# Side-chain swaps in a minibinder against the terminase small subunit

Target, the terminase small subunit: MSFMQLKEGKELITARNKIEKDLKQQLKDKNLTSPIYEDRVNAYLYYWDMEQNLLRDINERGFYVEYDNGGGQKGTRKNDSALLLQKYTKQAMDILQFLSLKPPSEVKNTGSELHDPAL

Starting binder: SDEDDKLIDELFERLKKALEEGKNKEEIKEMLIEVAEEIASKMNSPSLAQAIFLYVQKVIKDL

In silico complex, binder last:
Amino acid sequence: MSFMQLKEGKELITARNKIEKDLKQQLKDKNLTSPIYEDRVNAYLYYWDMEQNLLRDINERGFYVEYDNGGGQKGTRKNDSALLLQKYTKQAMDILQFLSLKPPSEVKNTGSELHDPAL
Amino acid sequence: SDEDDKLIDELFERLKKALEEGKNKEEIKEMLIEVAEEIASKMNSPSLAQAIFLYVQKVIKDL
């Protein structure tokens, strides 16, 4: 994963709207008009939102953080946001694969090419 | 939608104005909530409307 500038504020919300419009247009192009498909796009957007929050936390605190459990134990451990990011990225990619949708241009290129599921 | 893009522009202009014109944290909070509610009610996307509420809640928390 390459380090990228994180979108904030208006740019973040605008990018989110562009992603939503892109994915809903792809559903329309494939004639996937049942509410269940839009529900899956909404779920994708939730995971995308969580990915942005987790990336922001990693940017601020790094991949390893100090801990103090209040009992005198101190050390470093992997930032929980990095672990959760892997899970939410997987969930988001699974949705795109299930719907056979291409990742929108606003999404980072993290190996989410889904157009060739059959080989 | 394209209409939702314009609403996003309006949202951020009004959030900025509320942050600049509010006299204290409680007044700013009330103004931010009012803007978020009005803008979200006009949006065509419920998912986007919810994202706006979450964003404004974060702004309020950081006051």
């Amino acid at each position: 994963m390459s380090f990228m500038q994180l979108k904030e504020g208006k740019e973040l919300i605008t990018a989110r709207n562009k992603i939503e419009k892109d994915l809903k247009q792809q559903l329309k192009d494939k004639n996937l008009t049942s509410p269940i498909y839009e529900d899956r796009v909404n779920a994708y957007l939730y995971y995308w939102d969580m990915e942005q929050n987790l990336l922001r936390d990693i940017n601020e605190r790094g991949f390893y953080v100090e801990y103090d459990n209040g009992g005198g134990q101190k050390g470093t451990r992997k930032n929980d946001s990095a672990l959760l990011l892997q899970k939410y990225t997987k969930q988001a990619m699974d949705i795109l694969q299930f719907l056979s949708l291409k990742p929108p241009s606003e999404v980072k290129n993290t190996g989410s090419e889904l157009h060739d599921p059959a080989l | 939608s394209d209409e939702d893009d314009k609403l996003i522009d309006e949202l951020f202009e009004r959030l900025k104005k509320a942050l600049e014109e509010g006299k204290n944290k409680e007044e700013i909070k009330e103004m931010l909530i009012e803007v978020a509610e009005e803008i979200a009610s006009k949006m065509n996307s419920p998912s986007l409307a919810q994202a706006i509420f979450l964003y404004v809640q974060k702004v309020i928390k950081d006051l």

Every structure here, and the direction of every change in binding, comes from computation and has not been checked by experiment.

1. The first design makes the swap K17R in helix 1 of the starting binder, which serves as the baseline. Binder Lys17 has no lasting contact with the target. The swap is predicted to be neutral. Arg17 also stays clear of the target, and trading one long, positive side chain for another probably changes little here. The baseline stands.

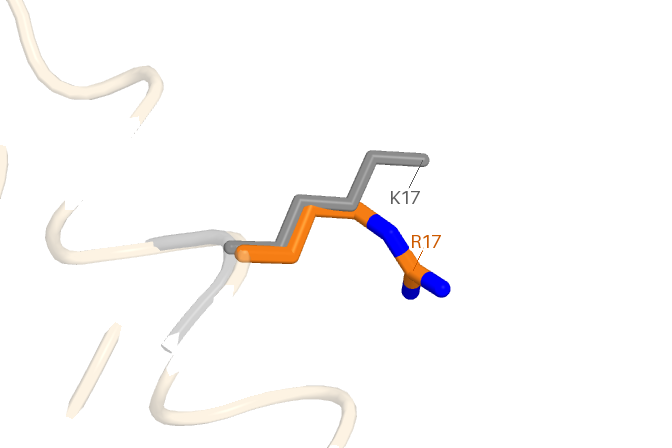
K17R, with no target residue near enough to draw; close-ups show the old side chain in gray, the new one in orange and any target residues in blue. The close-ups each come from a single predicted structure, whose polar contacts are dashed; the text follows the consensus of the predictions, so the two can differ.

2. N44E, in the loop before helix 3, is paired with L54A, within that helix. Neither Asn44 nor Leu54 holds on to the target. The pair is computed to be strongly favorable and becomes the baseline. Glu44 and Ala54 make no steady contact either, but binder Ser1 gains a backbone hydrogen bond to target Asn17. The effect may be indirect, through how the binder settles against the site, and it cannot be assigned to either swap alone.

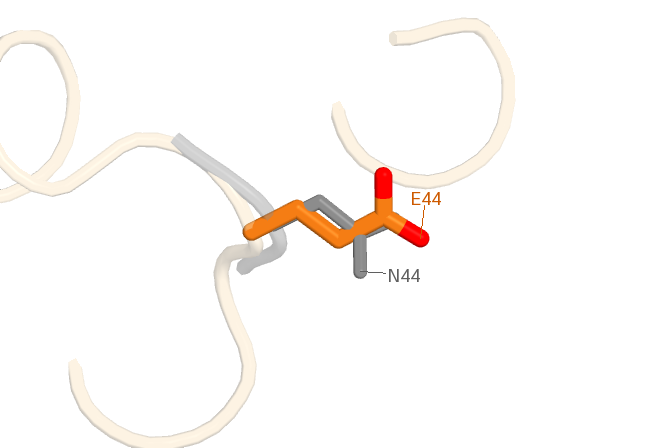
The N44E swap, with no target residue close enough to appear.

3. E34K reverses a charge in helix 2, where Glu34 does not engage the target. This design is predicted to be deleterious and is dropped. Lys34 finds no partner on the target, yet the binder docks differently. A changed charge distribution could be responsible, though the contacts offer no explanation.

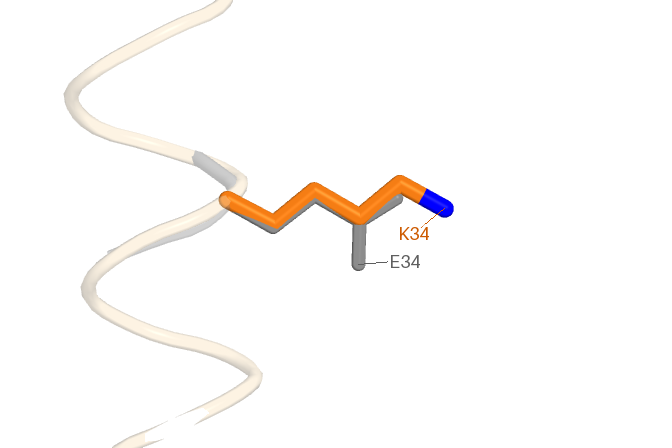
E34K, with the old binder laid onto the new pose and no target residue in drawing range.

4. P46K replaces the proline at the start of helix 3, a residue with no stable target contact. The computed effect is favorable, so Lys46 joins the baseline. The lysine does not engage the target either. It sits between binder Ser45 and Ser47, which hydrogen-bond to target Glu20 and Arg16 respectively, so removing the rigid proline ring may let those neighbors sit more comfortably.

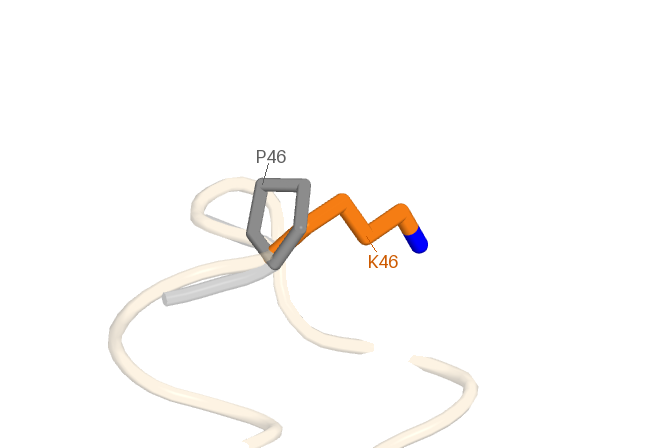
The P46K swap, too far from the target for any of its residues to be drawn.

5. This design combines F12Y in helix 1 with I33E in helix 2. Binder Phe12 lies against target Gly9, Lys10 and Ile13, while Ile33 is outside the interface. The combination is computed to be unfavorable, and neither swap is kept. The binder takes another pose, with Tyr12 against target Tyr64 and Glu33 unengaged. The added hydroxyl may suit the original, largely nonpolar contact poorly, but this design alone cannot separate the two swaps.

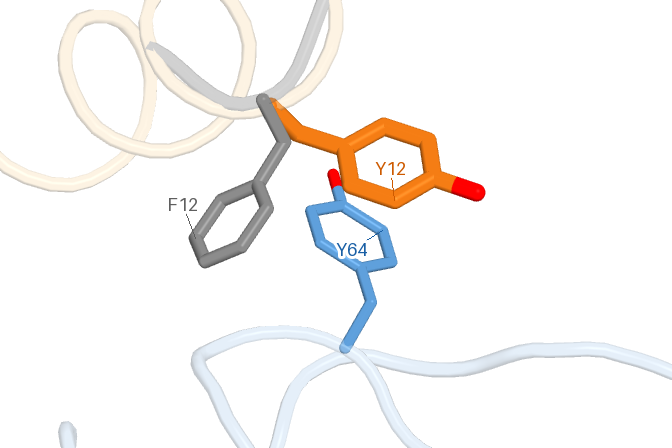
F12Y beside target Tyr64, with the old binder superimposed on the new pose.

6. F53K puts a charged side chain in place of an aromatic one in helix 3. Phe53 has no regular partner on the target. The swap is predicted to be beneficial and is carried forward. Lys53 has no partner either, but its neighbor, binder Ile52, now rests against target Ile13. A small adjustment of helix 3 is a plausible cause, although the new contact need not be the source of the gain.

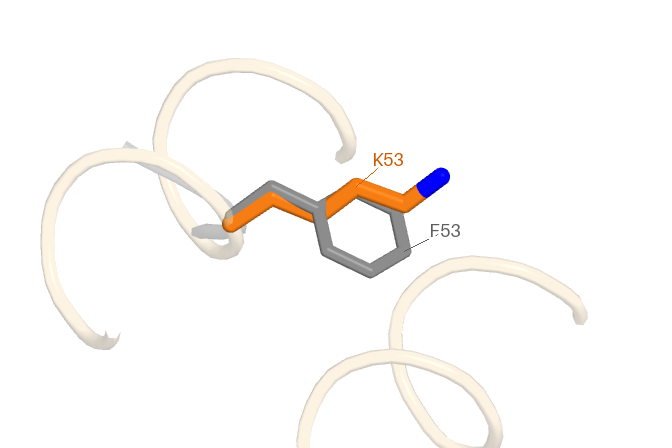
The F53K swap, with no target residue near enough to show.

7. F12V shrinks the binder side chain that covers target Gly9, Lys10 and Ile13. The result is computed to be strongly unfavorable, and Phe12 stays. The binder shifts to a different pose in which Val12 meets target Tyr64. Glycine has no side chain and leaves a flat stretch of helix that a phenyl ring can cover. Valine is probably too short to do this while also reaching Ile13.

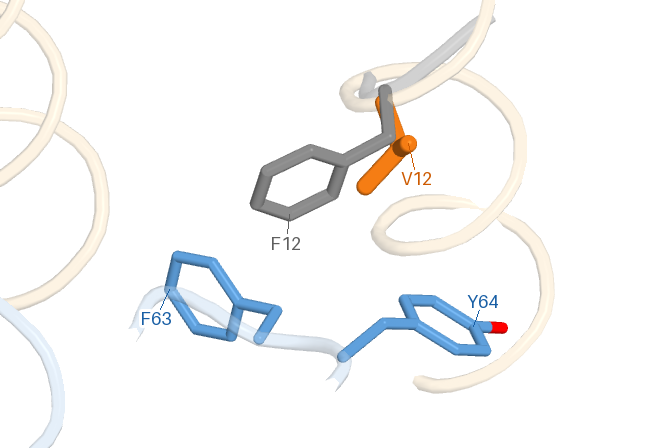
F12V with target Phe63 and Tyr64, the old binder laid onto the new pose.

8. K17R returns, now alongside V59L near the end of helix 3. Binder Lys17 and Val59 both lack steady target contacts. The design is predicted to be neutral, leaving the baseline as it is. Arg17 and Leu59 remain off the interface, and each keeps the chemical character of the residue it replaces, which likely explains the tolerance.

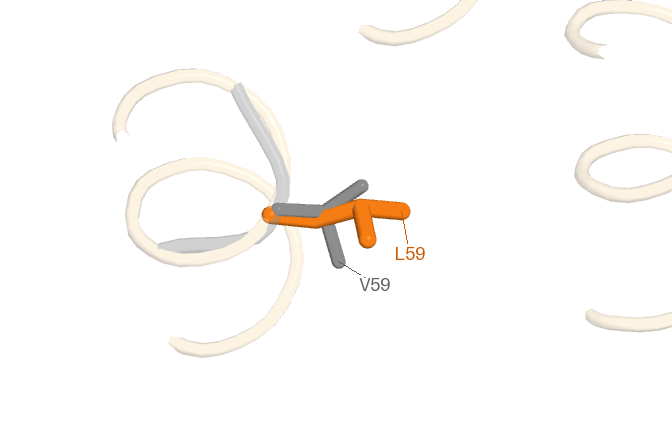
The V59L swap, with no target residue within drawing distance.

9. K61R changes a lysine near the binder's C-terminus that does not engage the target. Predicted binding is essentially unchanged, and the swap is not adopted. Arg61 gains no contact, while binder Ile52 loses its packing against target Ile13. That this comes at no evident cost suggests the Ile52 contact is marginal.

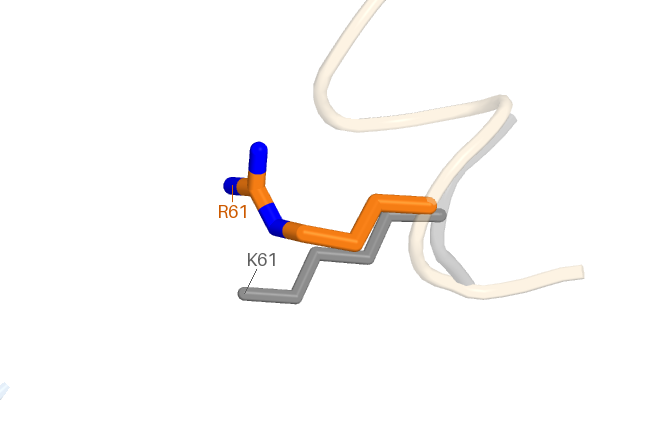
The K61R swap, with no target residue close enough to include.

10. K17R is tried alone on the current baseline, where binder Lys17 still has no target partner. The swap is again computed to be neutral and is set aside. Arg17 makes no lasting contact, so the swaps adopted since design 1 do not appear to have given this position a role.

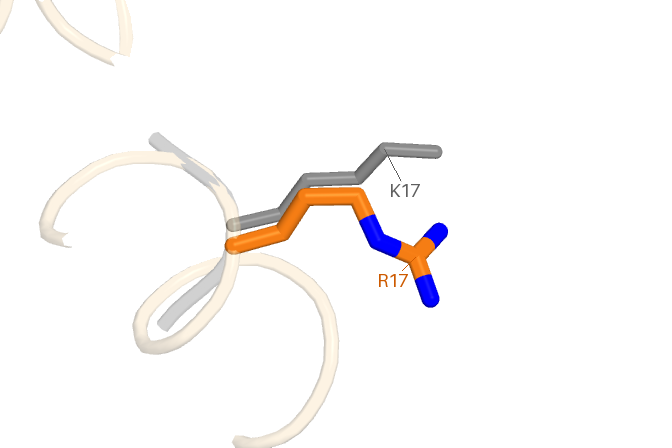
K17R once more, with no target residue near enough to draw.

11. I33E and V59L are combined, at positions in helices 2 and 3 that have no stable contact with the target. Together they are predicted to be neutral, and the baseline holds. Neither new residue joins the interface, and binder Ile52 slips off target Ile13. The tolerance of Glu33 here points toward F12Y as the likelier problem in design 5.

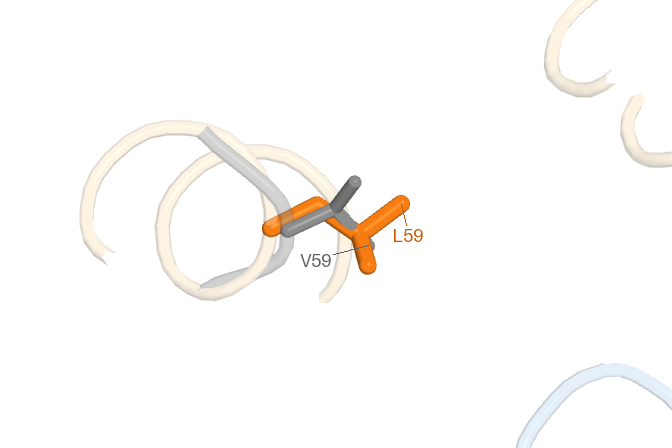
V59L in this pairing, with no target residue in range.

12. E3I in helix 1 comes with I28K in helix 2. Neither Glu3 nor Ile28 touches the target consistently. The design is predicted to be strongly deleterious and is discarded. Ile3 and Lys28 make no steady target contact, but the pose changes. Losing an acid that suits a helix's N-terminal end, or putting a charge where isoleucine may support the fold, could disturb the binder. The contacts do not settle the matter.

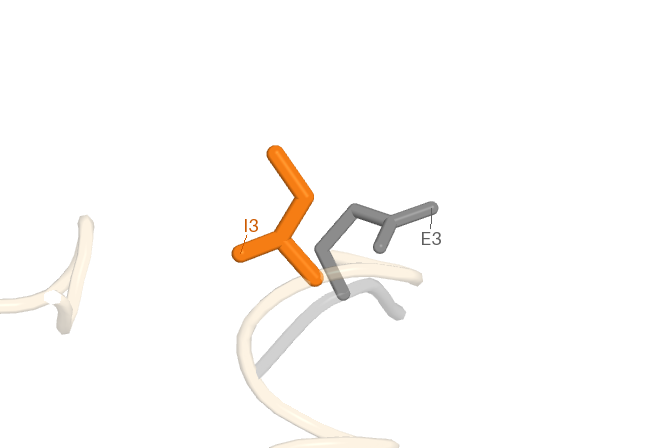
E3I, with the old binder overlaid on the new pose and no target residue close enough to show.

13. K29R exchanges basic residues in helix 2, where Lys29 is uninvolved with the target. The computed effect is neutral, so the lysine is retained. Arg29 is equally uninvolved, and with the charge preserved the target probably sees much the same binder.

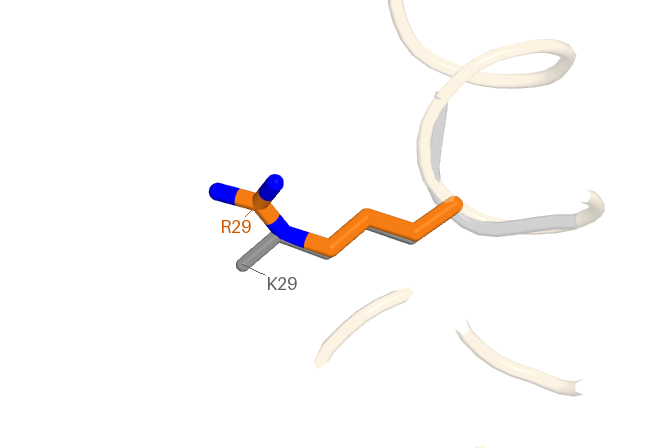
The K29R swap, with no target residue near enough to appear.

14. D9Q and K58T each remove a charge. Binder Asp9, in helix 1, forms a salt bridge with target Lys10, and binder Lys58, in helix 3, hydrogen-bonds to target Asn53. The pair is computed to be strongly unfavorable and is rejected. The binder can no longer be placed reliably, so no contacts can be assigned to Gln9 or Thr58. Glutamine cannot form a salt bridge and threonine has far less reach than lysine, so either change, or both, could account for the loss.

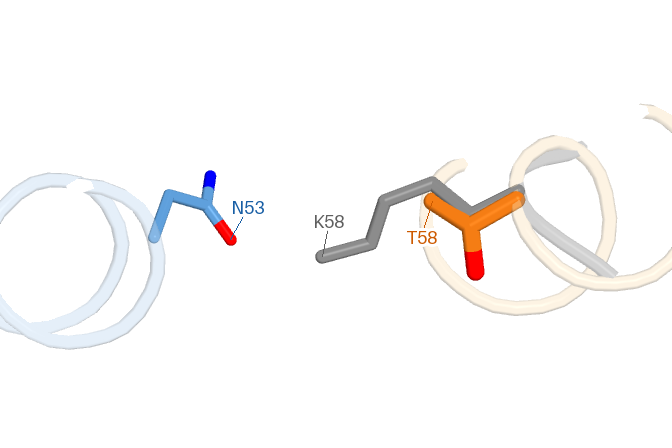
K58T and target Asn53, with the variant laid onto the earlier design's pose.

15. I33E is now made by itself, replacing a helix 2 isoleucine with no target partner. It is predicted to be neutral and is not carried forward. Glu33 stays out of the interface, and the contact between binder Ile52 and target Ile13 lapses again. This strengthens the inference that Tyr12 drove the result in design 5, although that design used an earlier baseline.

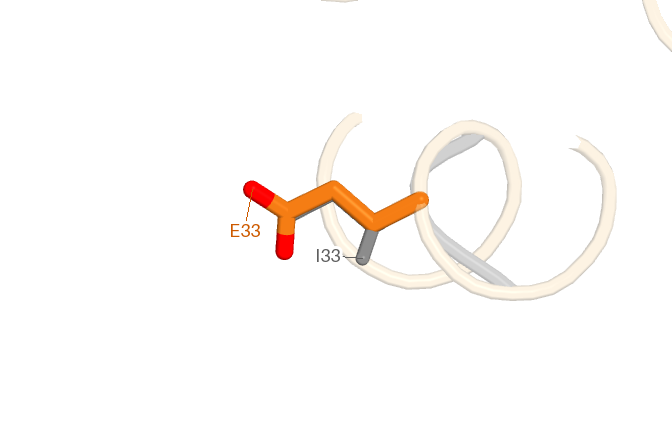
The I33E swap, with no target residue close enough to draw.

16. Q50K adds a positive charge to helix 3 at a glutamine that makes no persistent target contact. The swap is computed to be neutral, and the baseline keeps Gln50. Lys50 picks up no partner, and binder Ile52 parts from target Ile13. Although its neighbor Ala51 lies against target Arg16, position 50 seems to contribute little.

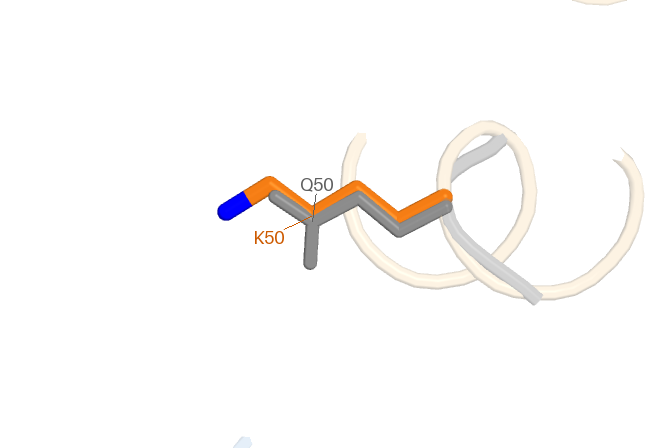
The Q50K swap, with no target residue within drawing distance.

17. L48V shortens a helix 3 side chain that rests against target Asn17. The swap is predicted to be strongly deleterious, so Leu48 remains. No dependable pose emerges, which leaves the contacts of Val48 unknown. Valine is still hydrophobic, but it branches closer to the backbone, reaches less far and suits a helix less well. The position therefore seems to depend on leucine's shape as well as its nonpolar character.

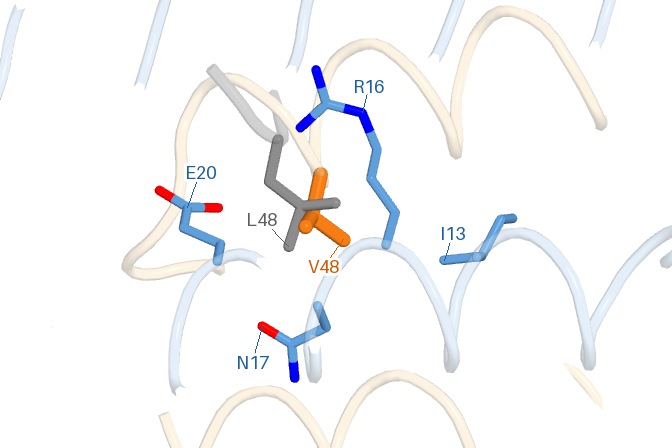
L48V with target Ile13, Arg16, Asn17 and Glu20.

18. S47L puts a larger, nonpolar residue in place of the helix 3 serine that hydrogen-bonds to target Arg16. This design is computed to be unfavorable and is not kept. The binder docks differently, with Leu47 against target Glu51, Leu55 and Leu85. Losing the hydroxyl and adding bulk probably spoils the fit beside Arg16, and the new packing elsewhere does not appear to compensate.

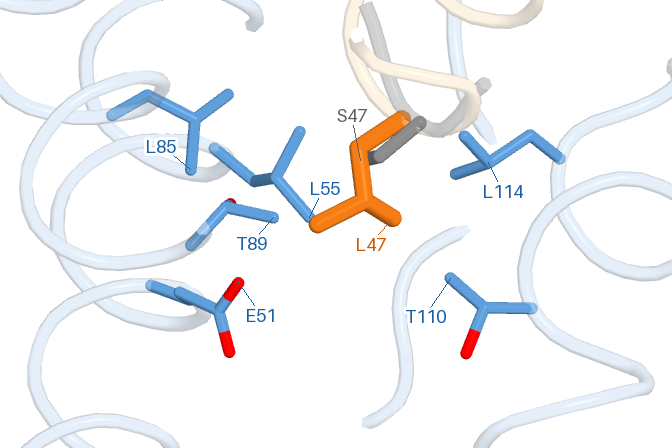
S47L with target Glu51, Leu55, Leu85, Thr89, Thr110 and Leu114, the old binder laid onto the new pose.

19. D4N and D5E alter adjacent residues in helix 1. Binder Asp4 only grazes target Asn17, whereas binder Asp5 hydrogen-bonds to it and forms a salt bridge with target Lys21. The pair is predicted to be neutral, and the baseline is unchanged. Asn4 now lies against target Asn17 and hydrogen-bonds to it, while Glu5 just brushes target Asn17 and Lys18. The binder also loses the Ser1 hydrogen bond and the Ile52 packing. The gains at position 4 may offset the losses at position 5.

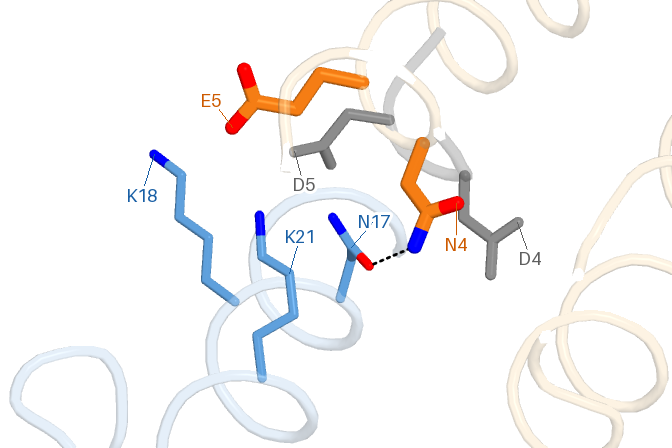
D5E and D4N with target Asn17, Lys18 and Lys21.

The best design overall is design 6, which carries N44E, P46K, F53K and L54A. Its binding is computed to be far more favorable than that of the starting binder, and its interface is predicted with confidence.

Final binder: SDEDDKLIDELFERLKKALEEGKNKEEIKEMLIEVAEEIASKMESKSLAQAIKAYVQKVIKDL

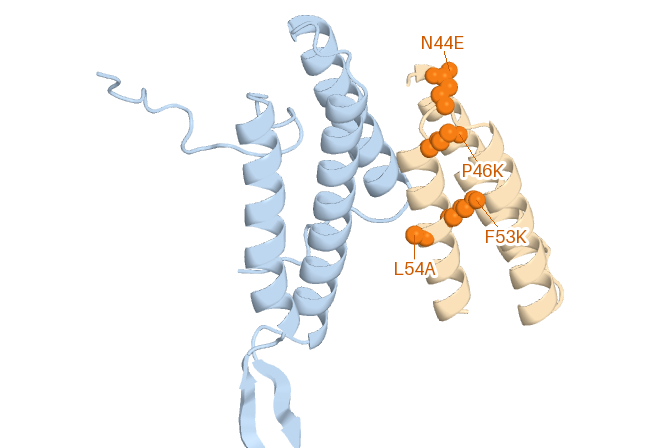
The whole final complex, with the target in pale blue, the binder in pale orange and the side chains that differ from the start as orange spheres.

Against this target, the predictions favor a binder that lays helices 1 and 3 along the stretch from target Gly9 to Lys21. The center of the contact is largely nonpolar: binder Ile8, Phe12 and Tyr55 gather around target Ile13, with Ile52 as a seemingly dispensable extra contact, while binder Leu48 and Ala51 meet target Asn17 and Arg16 respectively. The clearest preferences are for a plain phenyl ring at binder position 12, leucine's reach at 48 and a small hydrogen-bonding residue at 47. Positions 8, 51 and 55 are never varied, so their roles rest on the modeled structure alone.

Polar partners surround this center. Binder Asp2 and Asp5 pair with target Lys21, Asp9 with target Lys10, Ser45 with target Glu20, and Lys58 with target Asn53. The predictions tolerate some rearrangement at binder positions 4 and 5, but favor keeping the acid at 9 and the long hydrogen-bond donor at 58, which are tested only together.

The predicted gains all come from residues in or just before helix 3 that make no steady target contact: Glu44 with Ala54, then Lys46 and Lys53. Conservative swaps elsewhere outside the interface change little. The predictions argue against valine at 12 or 48, probably tyrosine at 12, and a bulky hydrophobic residue at 47. They also disfavor E34K and the pairing of E3I with I28K, which alter the modeled pose from outside the interface.